The target is a bacterial response regulator receiver protein.

Target sequence: MADTPIRVLLVDDELGFLEVLAKRLRKRGYAVTAAGSGSEGIRVLRDNDFDVAVLDLKLEDMDGIEVLQIMKKMVPELPVIMLTGHGSEQAAREGVESGAFDYLLKPCDLDDLLDKVGEAVAG

Starting minibinder sequence: SKREKEILLEYLNQIIKILEKKANKKDISEEDLKVLKEAKELFEKLKEELEKAKESEVEKIKKKVKEVIEELKKEPGSDLFKEIIYTN

Co-folded model of the target and the binder:
Amino acid sequence: MADTPIRVLLVDDELGFLEVLAKRLRKRGYAVTAAGSGSEGIRVLRDNDFDVAVLDLKLEDMDGIEVLQIMKKMVPELPVIMLTGHGSEQAAREGVESGAFDYLLKPCDLDDLLDKVGEAVAG
Amino acid sequence: SKREKEILLEYLNQIIKILEKKANKKDISEEDLKVLKEAKELFEKLKEELEKAKESEVEKIKKKVKEVIEELKKEPGSDLFKEIIYTN
Repeated sequence: MADTPIRVLLVDDELGFLEVLAKRLRKRGYAVTAAGSGSEGIRVLRDNDFDVAVLDLKLEDMDGIEVLQIMKKMVPELPVIMLTGHGSEQAAREGVESGAFDYLLKPCDLDDLLDKVGEAVAG
Repeated sequence: SKREKEILLEYLNQIIKILEKKANKKDISEEDLKVLKEAKELFEKLKEELEKAKESEVEKIKKKVKEVIEELKKEPGSDLFKEIIYTN
């Protein structure tokens, strides 16, 4: 019987939104570590274990695809779900080709993200 | 540009779709249903304005969309709009 909550790494540089999303996920029973930049996300991944990462592709400090590639090199088995805006679908497809589990277009509902998280962890 | 207009139209369509999905949940309160319908109408009006807009007016409409989202998120007592993941 597995009683450990799913460990989620959430990477997004919109700090107000990051805080709200992390609170919502924690209320749903997830263990969330929030990183406010691409470089922080990589540092946190180096020091901690996760079951899934949720990565916003639009980051000020790093190219989101570069962050994805580094994460997949560090932890090849880590499923990464990308969040991307309309007009960035080509970058999202390139991310899947680079080893991301899947992507979601914004705007999207929290429940759709959680469905993807469930799929990524089960797989 | 023409591509920026198309991107914003797709964005608005997706917001409207999410609001429709929330409004169709069987446990929805009458208060929440009213709020969702009103929000949907706001975005539908913005979509109509965008469809008629010149390319030079697209950024102005994009700003209006962002303002509507921020106003909806400020309403106390409703988490309906806070659980949607928006573009910056």

Nothing here is measured: all structures and binding effects are computed predictions.

## Round 1: T87S

We begin in the binder's tail with T87S, where threonine grazes the target's G85 and K106. Predicted affinity is essentially unchanged, so the starting design remains our baseline. Serine still brushes K106, suggesting that the methyl group adds little.

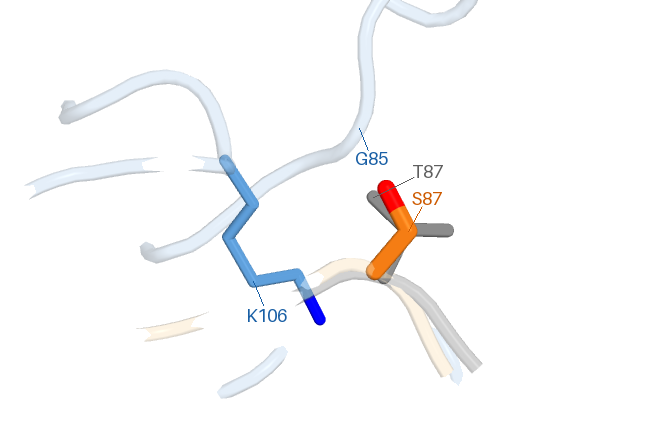
T87S near target G85 and K106, with the old side chain gray, the new one orange and target residues blue. The close-ups each come from a single predicted structure, whose polar contacts are dashed; the text counts only contacts that most of the models share.

## Round 2: E83L

E83L replaces a helix 4 glutamate that forms a salt bridge with target R28, rests against L110 and hydrogen-bonds to its backbone. The mutation is predicted to be harmful and is dropped. Leucine keeps both L110 contacts and meets target R24, but that packing probably cannot replace the lost charge pair.

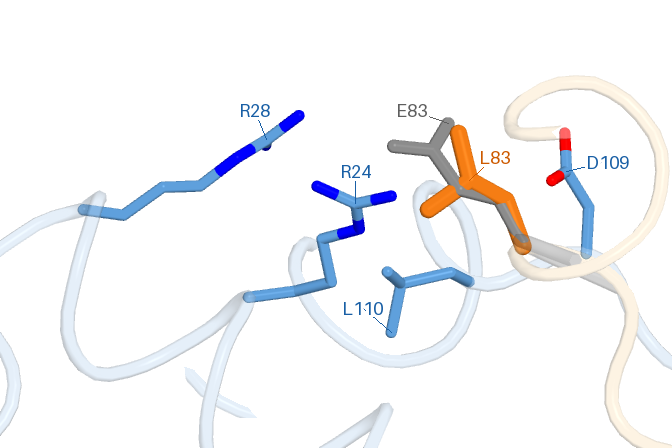
E83L among target R24, R28 and L110.

## Round 3: E10K

On helix 1, E10K reverses a charge lying against target H86 and near the acidic E89. It is predicted to be neutral, and the baseline stays. Lysine keeps the H86 contact without the repulsion, while binder K82 now sits near target R24, possibly offsetting any gain.

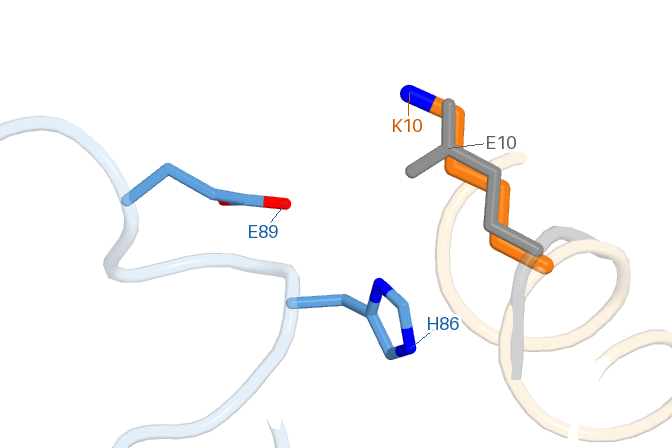
E10K beside target H86 and E89.

## Round 4: K21R, K82Q, E83D, T87S

Now take K21R, K82Q, E83D and T87S together. Binder K21 pairs with target D112 and E83 with R28, while K82 skims V20 and R24, and T87 skims G85 and K106.

Predicted affinity is higher, and all four enter the baseline. R21 keeps its salt bridge, Q82 hydrogen-bonds to target R24, and S87 settles against K106. D83 holds L110 and pairs with both R24 and R28. Better engagement of these target arginines may explain the gain, though no mutation can be singled out.

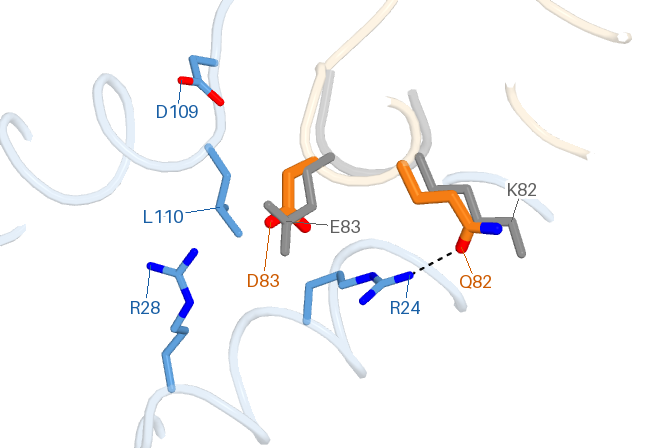
E83D and K82Q with target R24, R28 and L110.

## Round 5: I7Q, Q14I, I15L, K22Q

Helix 1 receives I7Q, Q14I, I15L and K22Q. Beforehand, I7 lies against target H86 and G87, Q14 and I15 against P107, and K22 pairs with D109.

The set is expected to reduce affinity and is discarded. I14 touches target H86 as well as P107, but the other three make only glancing contacts, and binder Q82 loses its hydrogen bond. Looser packing and the missing salt bridge are plausible causes.

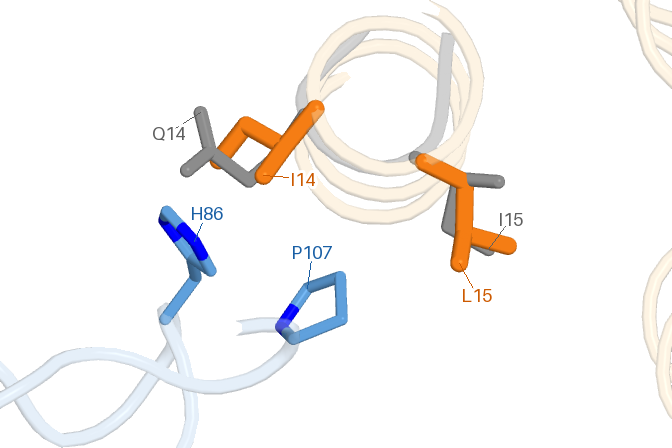
Q14I and I15L beside target H86 and P107.

## Round 6: K73I

K73I changes a helix 3 residue with no persistent target contact. It is predicted to be beneficial, so we carry it forward. Isoleucine makes no persistent contact either. Binder Q82 gains packing against target R24, but the contacts offer no direct explanation.

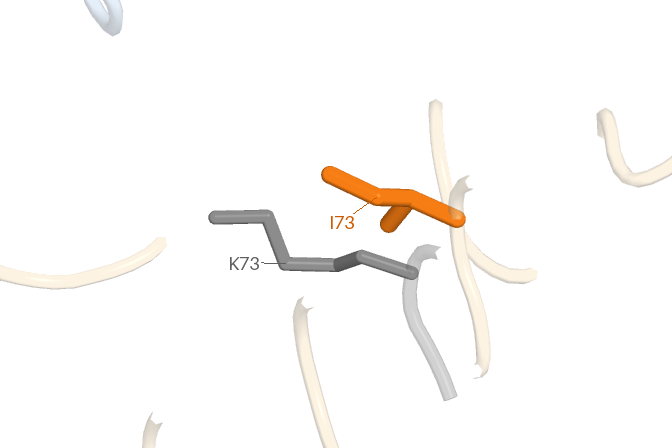
K73I, with no target residue close enough to draw.

## Round 7: N88Q

N88Q lengthens the binder's terminal residue, which hydrogen-bonds to target E14. Predicted affinity rises, giving a new baseline. The bond to E14 now involves backbone. Binder I69, I73 and Y86 gather on target F17, while I85 loses its packing against F17 and L110. The benefit may come from this rearrangement around the aromatic ring.

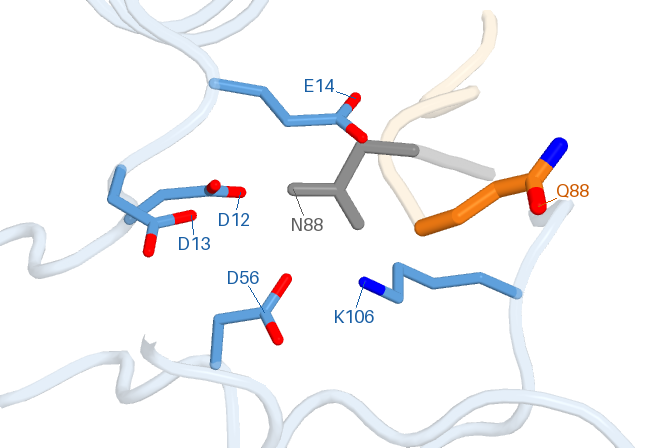
N88Q near target D12, E14 and K106.

## Round 8: R3L, I7Q, K22H, S87L

Next come R3L, I7Q, K22H and S87L. Binder R3 grazes target G87, I7 covers H86 and G87, and K22 pairs with D109. By now, S87 hydrogen-bonds to target D12 and D56, makes a backbone bond with K106, and touches E14 and F17.

Predicted affinity is far lower, and the baseline stands. L3 and Q7 make little or no contact, and H22 trades the salt bridge for a hydrogen bond and packing. L87 leans on target G85 and K106 without serine's hydrogen bonds. Losing a hydroxyl beside two carboxylates is probably costly, although all four mutations may contribute.

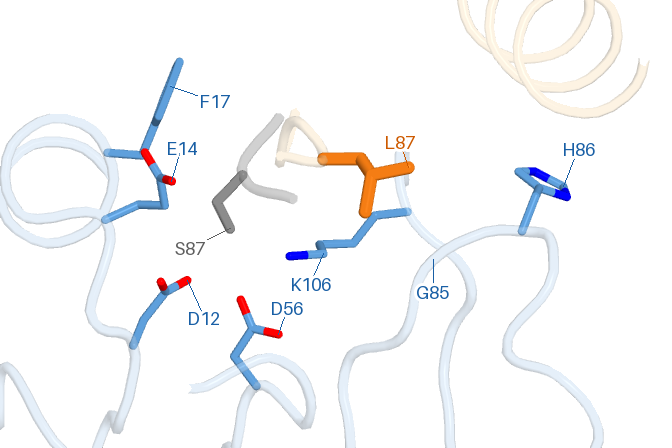
S87L among target D12, D56, G85 and K106.

## Round 9: I85V

I85V trims a tail residue that touches target L21, K106, C108 and L113 and shares a backbone hydrogen bond with C108. It is predicted to be harmless, but is not adopted. Valine exchanges L21 and L113 for F17 and keeps the rest, apparently an even trade.

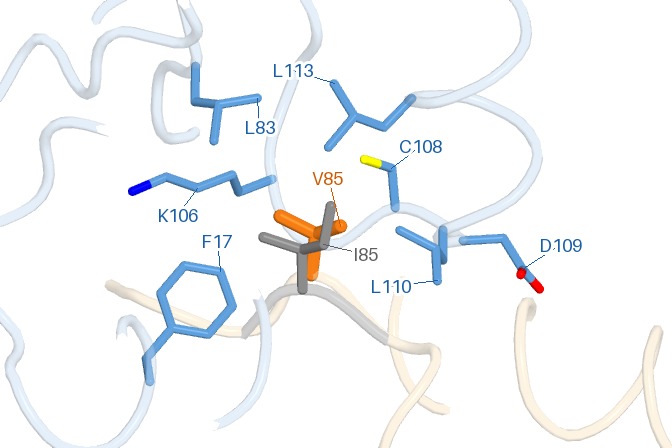
I85V with target F17, K106, C108 and L113.

## Round 10: E55V

E55V alters a helix 3 glutamate that has no regular partner on the target. Predicted affinity holds level, and we keep the baseline. Valine finds no partner either, which probably explains the indifference.

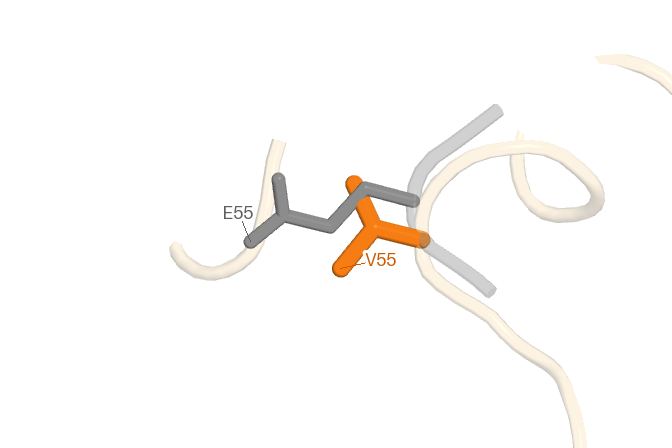
E55V, with no target residue within drawing range.

## Round 11: D83Y

What about D83Y? This aspartate bridges target R24 and R28 and holds L110 through packing and a backbone bond. The mutation is predicted to be strongly deleterious and is rejected. Tyrosine touches target L21 and L110, but both salt bridges and the backbone bond disappear, and the binder shifts. As with leucine earlier, hydrophobic contact seems a poor substitute for an acid.

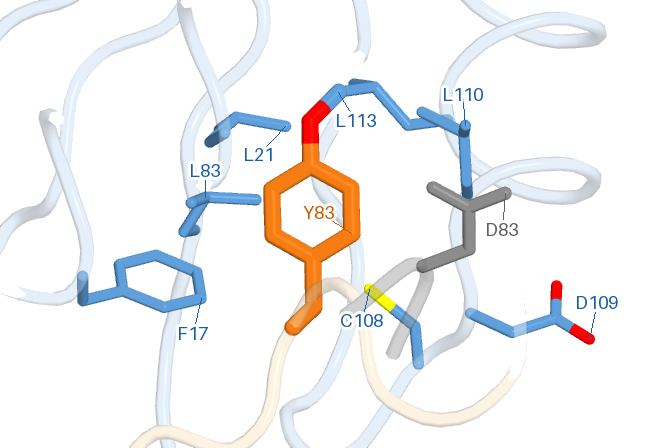
D83Y near target L21 and L110, with the old binder laid onto the new pose.

## Round 12: Y11R, K22Y, D79E, S87N

This round combines Y11R, K22Y, D79E and S87N. Binder Y11 rests on target P107, K22 pairs with D109, D79 pairs with R24 and K27, and S87 bonds to D12, D56 and K106.

Predicted affinity falls sharply, so none is kept. The binder can no longer be placed reliably, leaving its new contacts unknown. Disturbing several contact sites at once may be too much.

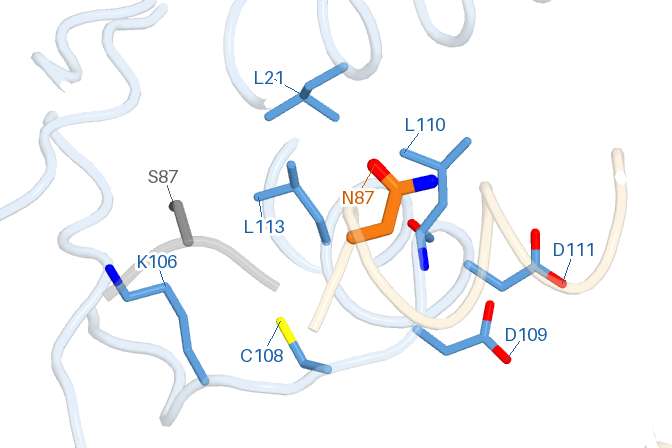
S87N laid onto the earlier pose, with target L21, K106 and C108.

## Round 13: Q14W

Q14W puts tryptophan where the binder's glutamine meets target P107. It is expected to reduce affinity greatly, and the baseline is unchanged. No dependable binding arrangement emerges; perhaps the large ring cannot fit between helix 1 and the target loop.

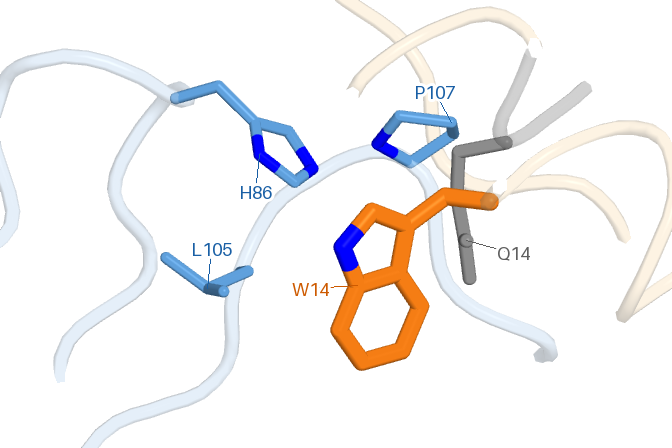
Q14W near target H86, L105 and P107.

## Round 14: D79E, I85V

Here D79E accompanies I85V. Binder D79 pairs with target R24 and K27, while I85 sits among L21, K106, C108 and L113.

The pair is predicted to be helpful and joins the baseline. E79 keeps the K27 salt bridge but only packs against R24. V85 touches target F17, L83, K106 and C108, retaining its backbone bond. Since I85V alone is predicted to be neutral, the longer acid seems to matter, by itself or together with valine.

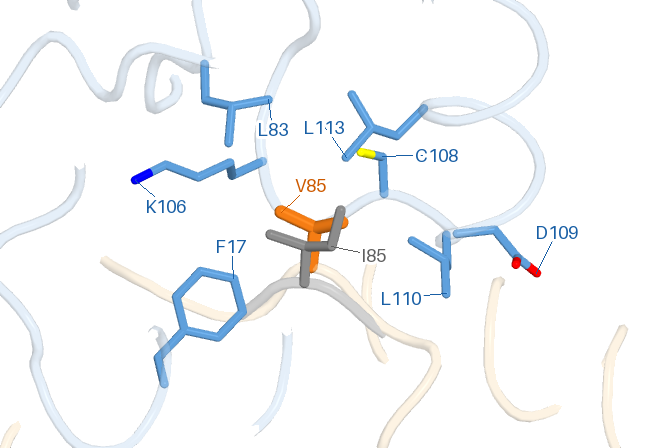
I85V among target F17, L83, K106 and C108.

## Round 15: R3Q, R21V, K22E, V85E

Consider R3Q, R21V, K22E and V85E. Binder R3 brushes target G87, R21 brushes D109 and D112, K22 pairs with D109, and V85 nestles against F17, L83, K106 and C108.

This variant has much lower predicted affinity and is set aside. Its placement is too uncertain to read contacts from. An acid facing target D109 and another in a largely hydrophobic site are both reasonable suspects.

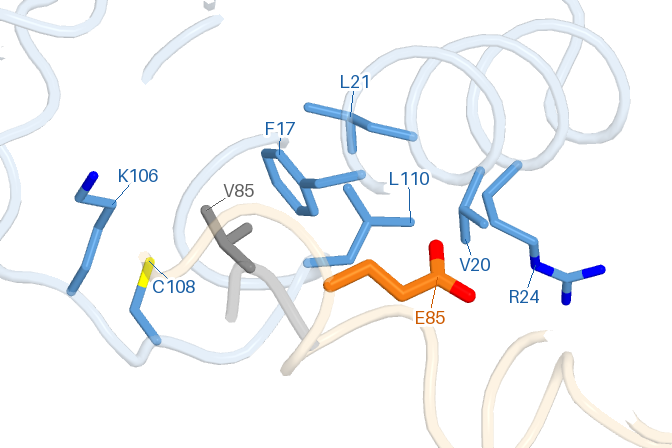
V85E laid onto the earlier pose, near target F17, K106 and C108.

## Round 16: V85A, S87T

V85A shrinks the side chain against target F17 and L83, while S87T adds a methyl to the serine bonded to D12, D56 and K106. Together they are predicted to be very harmful, and neither is retained. There is no trustworthy model of this complex. Alanine may underfill its site, or threonine, present in the starting design, may crowd the polar network that has since formed.

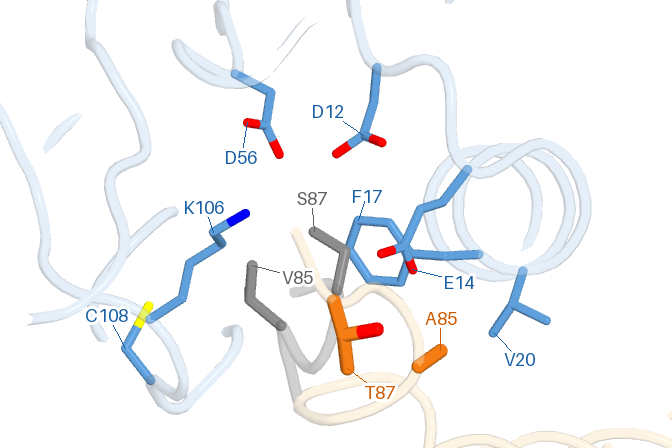
V85A and S87T laid onto the earlier pose, with target D12, F17, D56 and K106.

## Round 17: K66S

K66S shortens a helix 3 lysine that only grazes target E14. Predicted affinity drops steeply, so lysine stays. Serine makes no lasting contact. Binder V85 loses target F17 and L83, and Q82 loses a hydrogen bond to K23, although I69 and I73 gain contact with F17, and E79 pairs with R24. This reshuffling or lost attraction to E14 may matter, but neither clearly explains so large an effect.

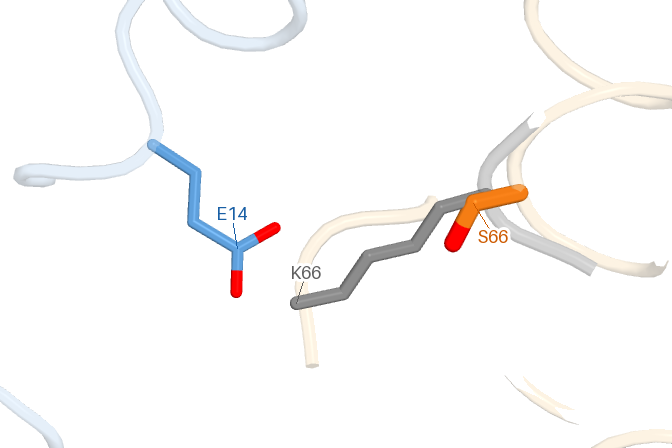
K66S beside target E14.

## Round 18: E79D, V85T

E79D shortens the acid contacting target R24 and K27, and V85T brings a hydroxyl to the position against F17 and L83. The combination is expected to reduce affinity severely and is not kept. The binder has no reliable placement. Because D79 with V85 retains a defined interface in round 9, threonine's polarity is the likelier cause.

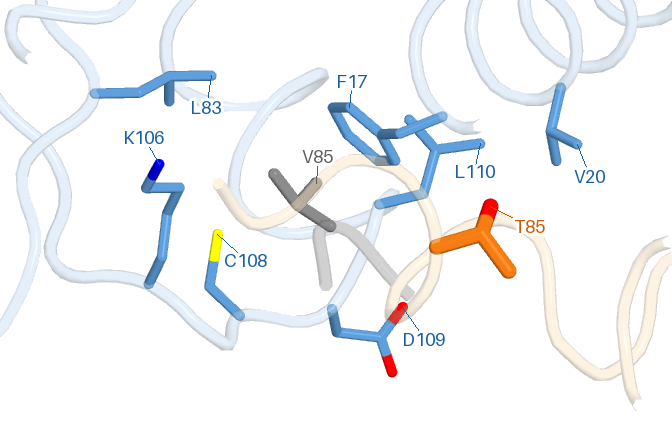
V85T laid onto the earlier pose, near target F17, L83 and C108.

## What the predictions favor

The best design is the round 14 baseline, with far higher predicted affinity than the start and a confidently modelled interface. It carries K21R, K73I, D79E, K82Q, E83D, I85V, T87S and N88Q.

Final sequence: SKREKEILLEYLNQIIKILERKANKKDISEEDLKVLKEAKELFEKLKEELEKAKESEVEKIKKKVKEVIEELIKEPGSELFQDIVYSQ

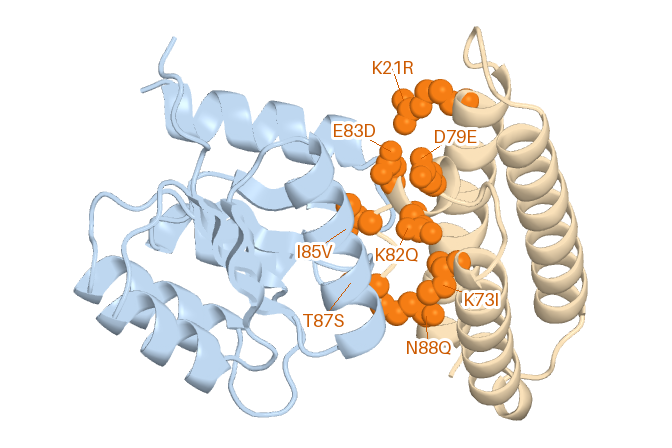
The final complex, with the target pale blue, the binder pale orange and side chains that differ from the start as orange spheres.

So what does this target want? In the binder's tail, the predictions favor valine or isoleucine at 85, with a backbone bond to target C108, and a small hydroxyl at 87 for target D12, D56 and K106. Binder Y86 covers target F17, and glutamine is preferred to asparagine at 88, beside target E14.

On helix 4, they favor acids facing the target's basic patch: aspartate at 83 for R24 and R28, and glutamate at 79 for K27, with neutral Q82 between them. On helix 1, they favor keeping I7 against target H86 and G87, Y11, Q14, I15 and I18 around target P107, and a positive residue at 22 for target D109. Helix 3 does better with K66 and I73, for less obvious reasons.

The predictions argue against hydrophobic replacements at 83, tryptophan at 14 and, less certainly because those mutations come in groups, polar or very small residues at 85 and larger ones at 87.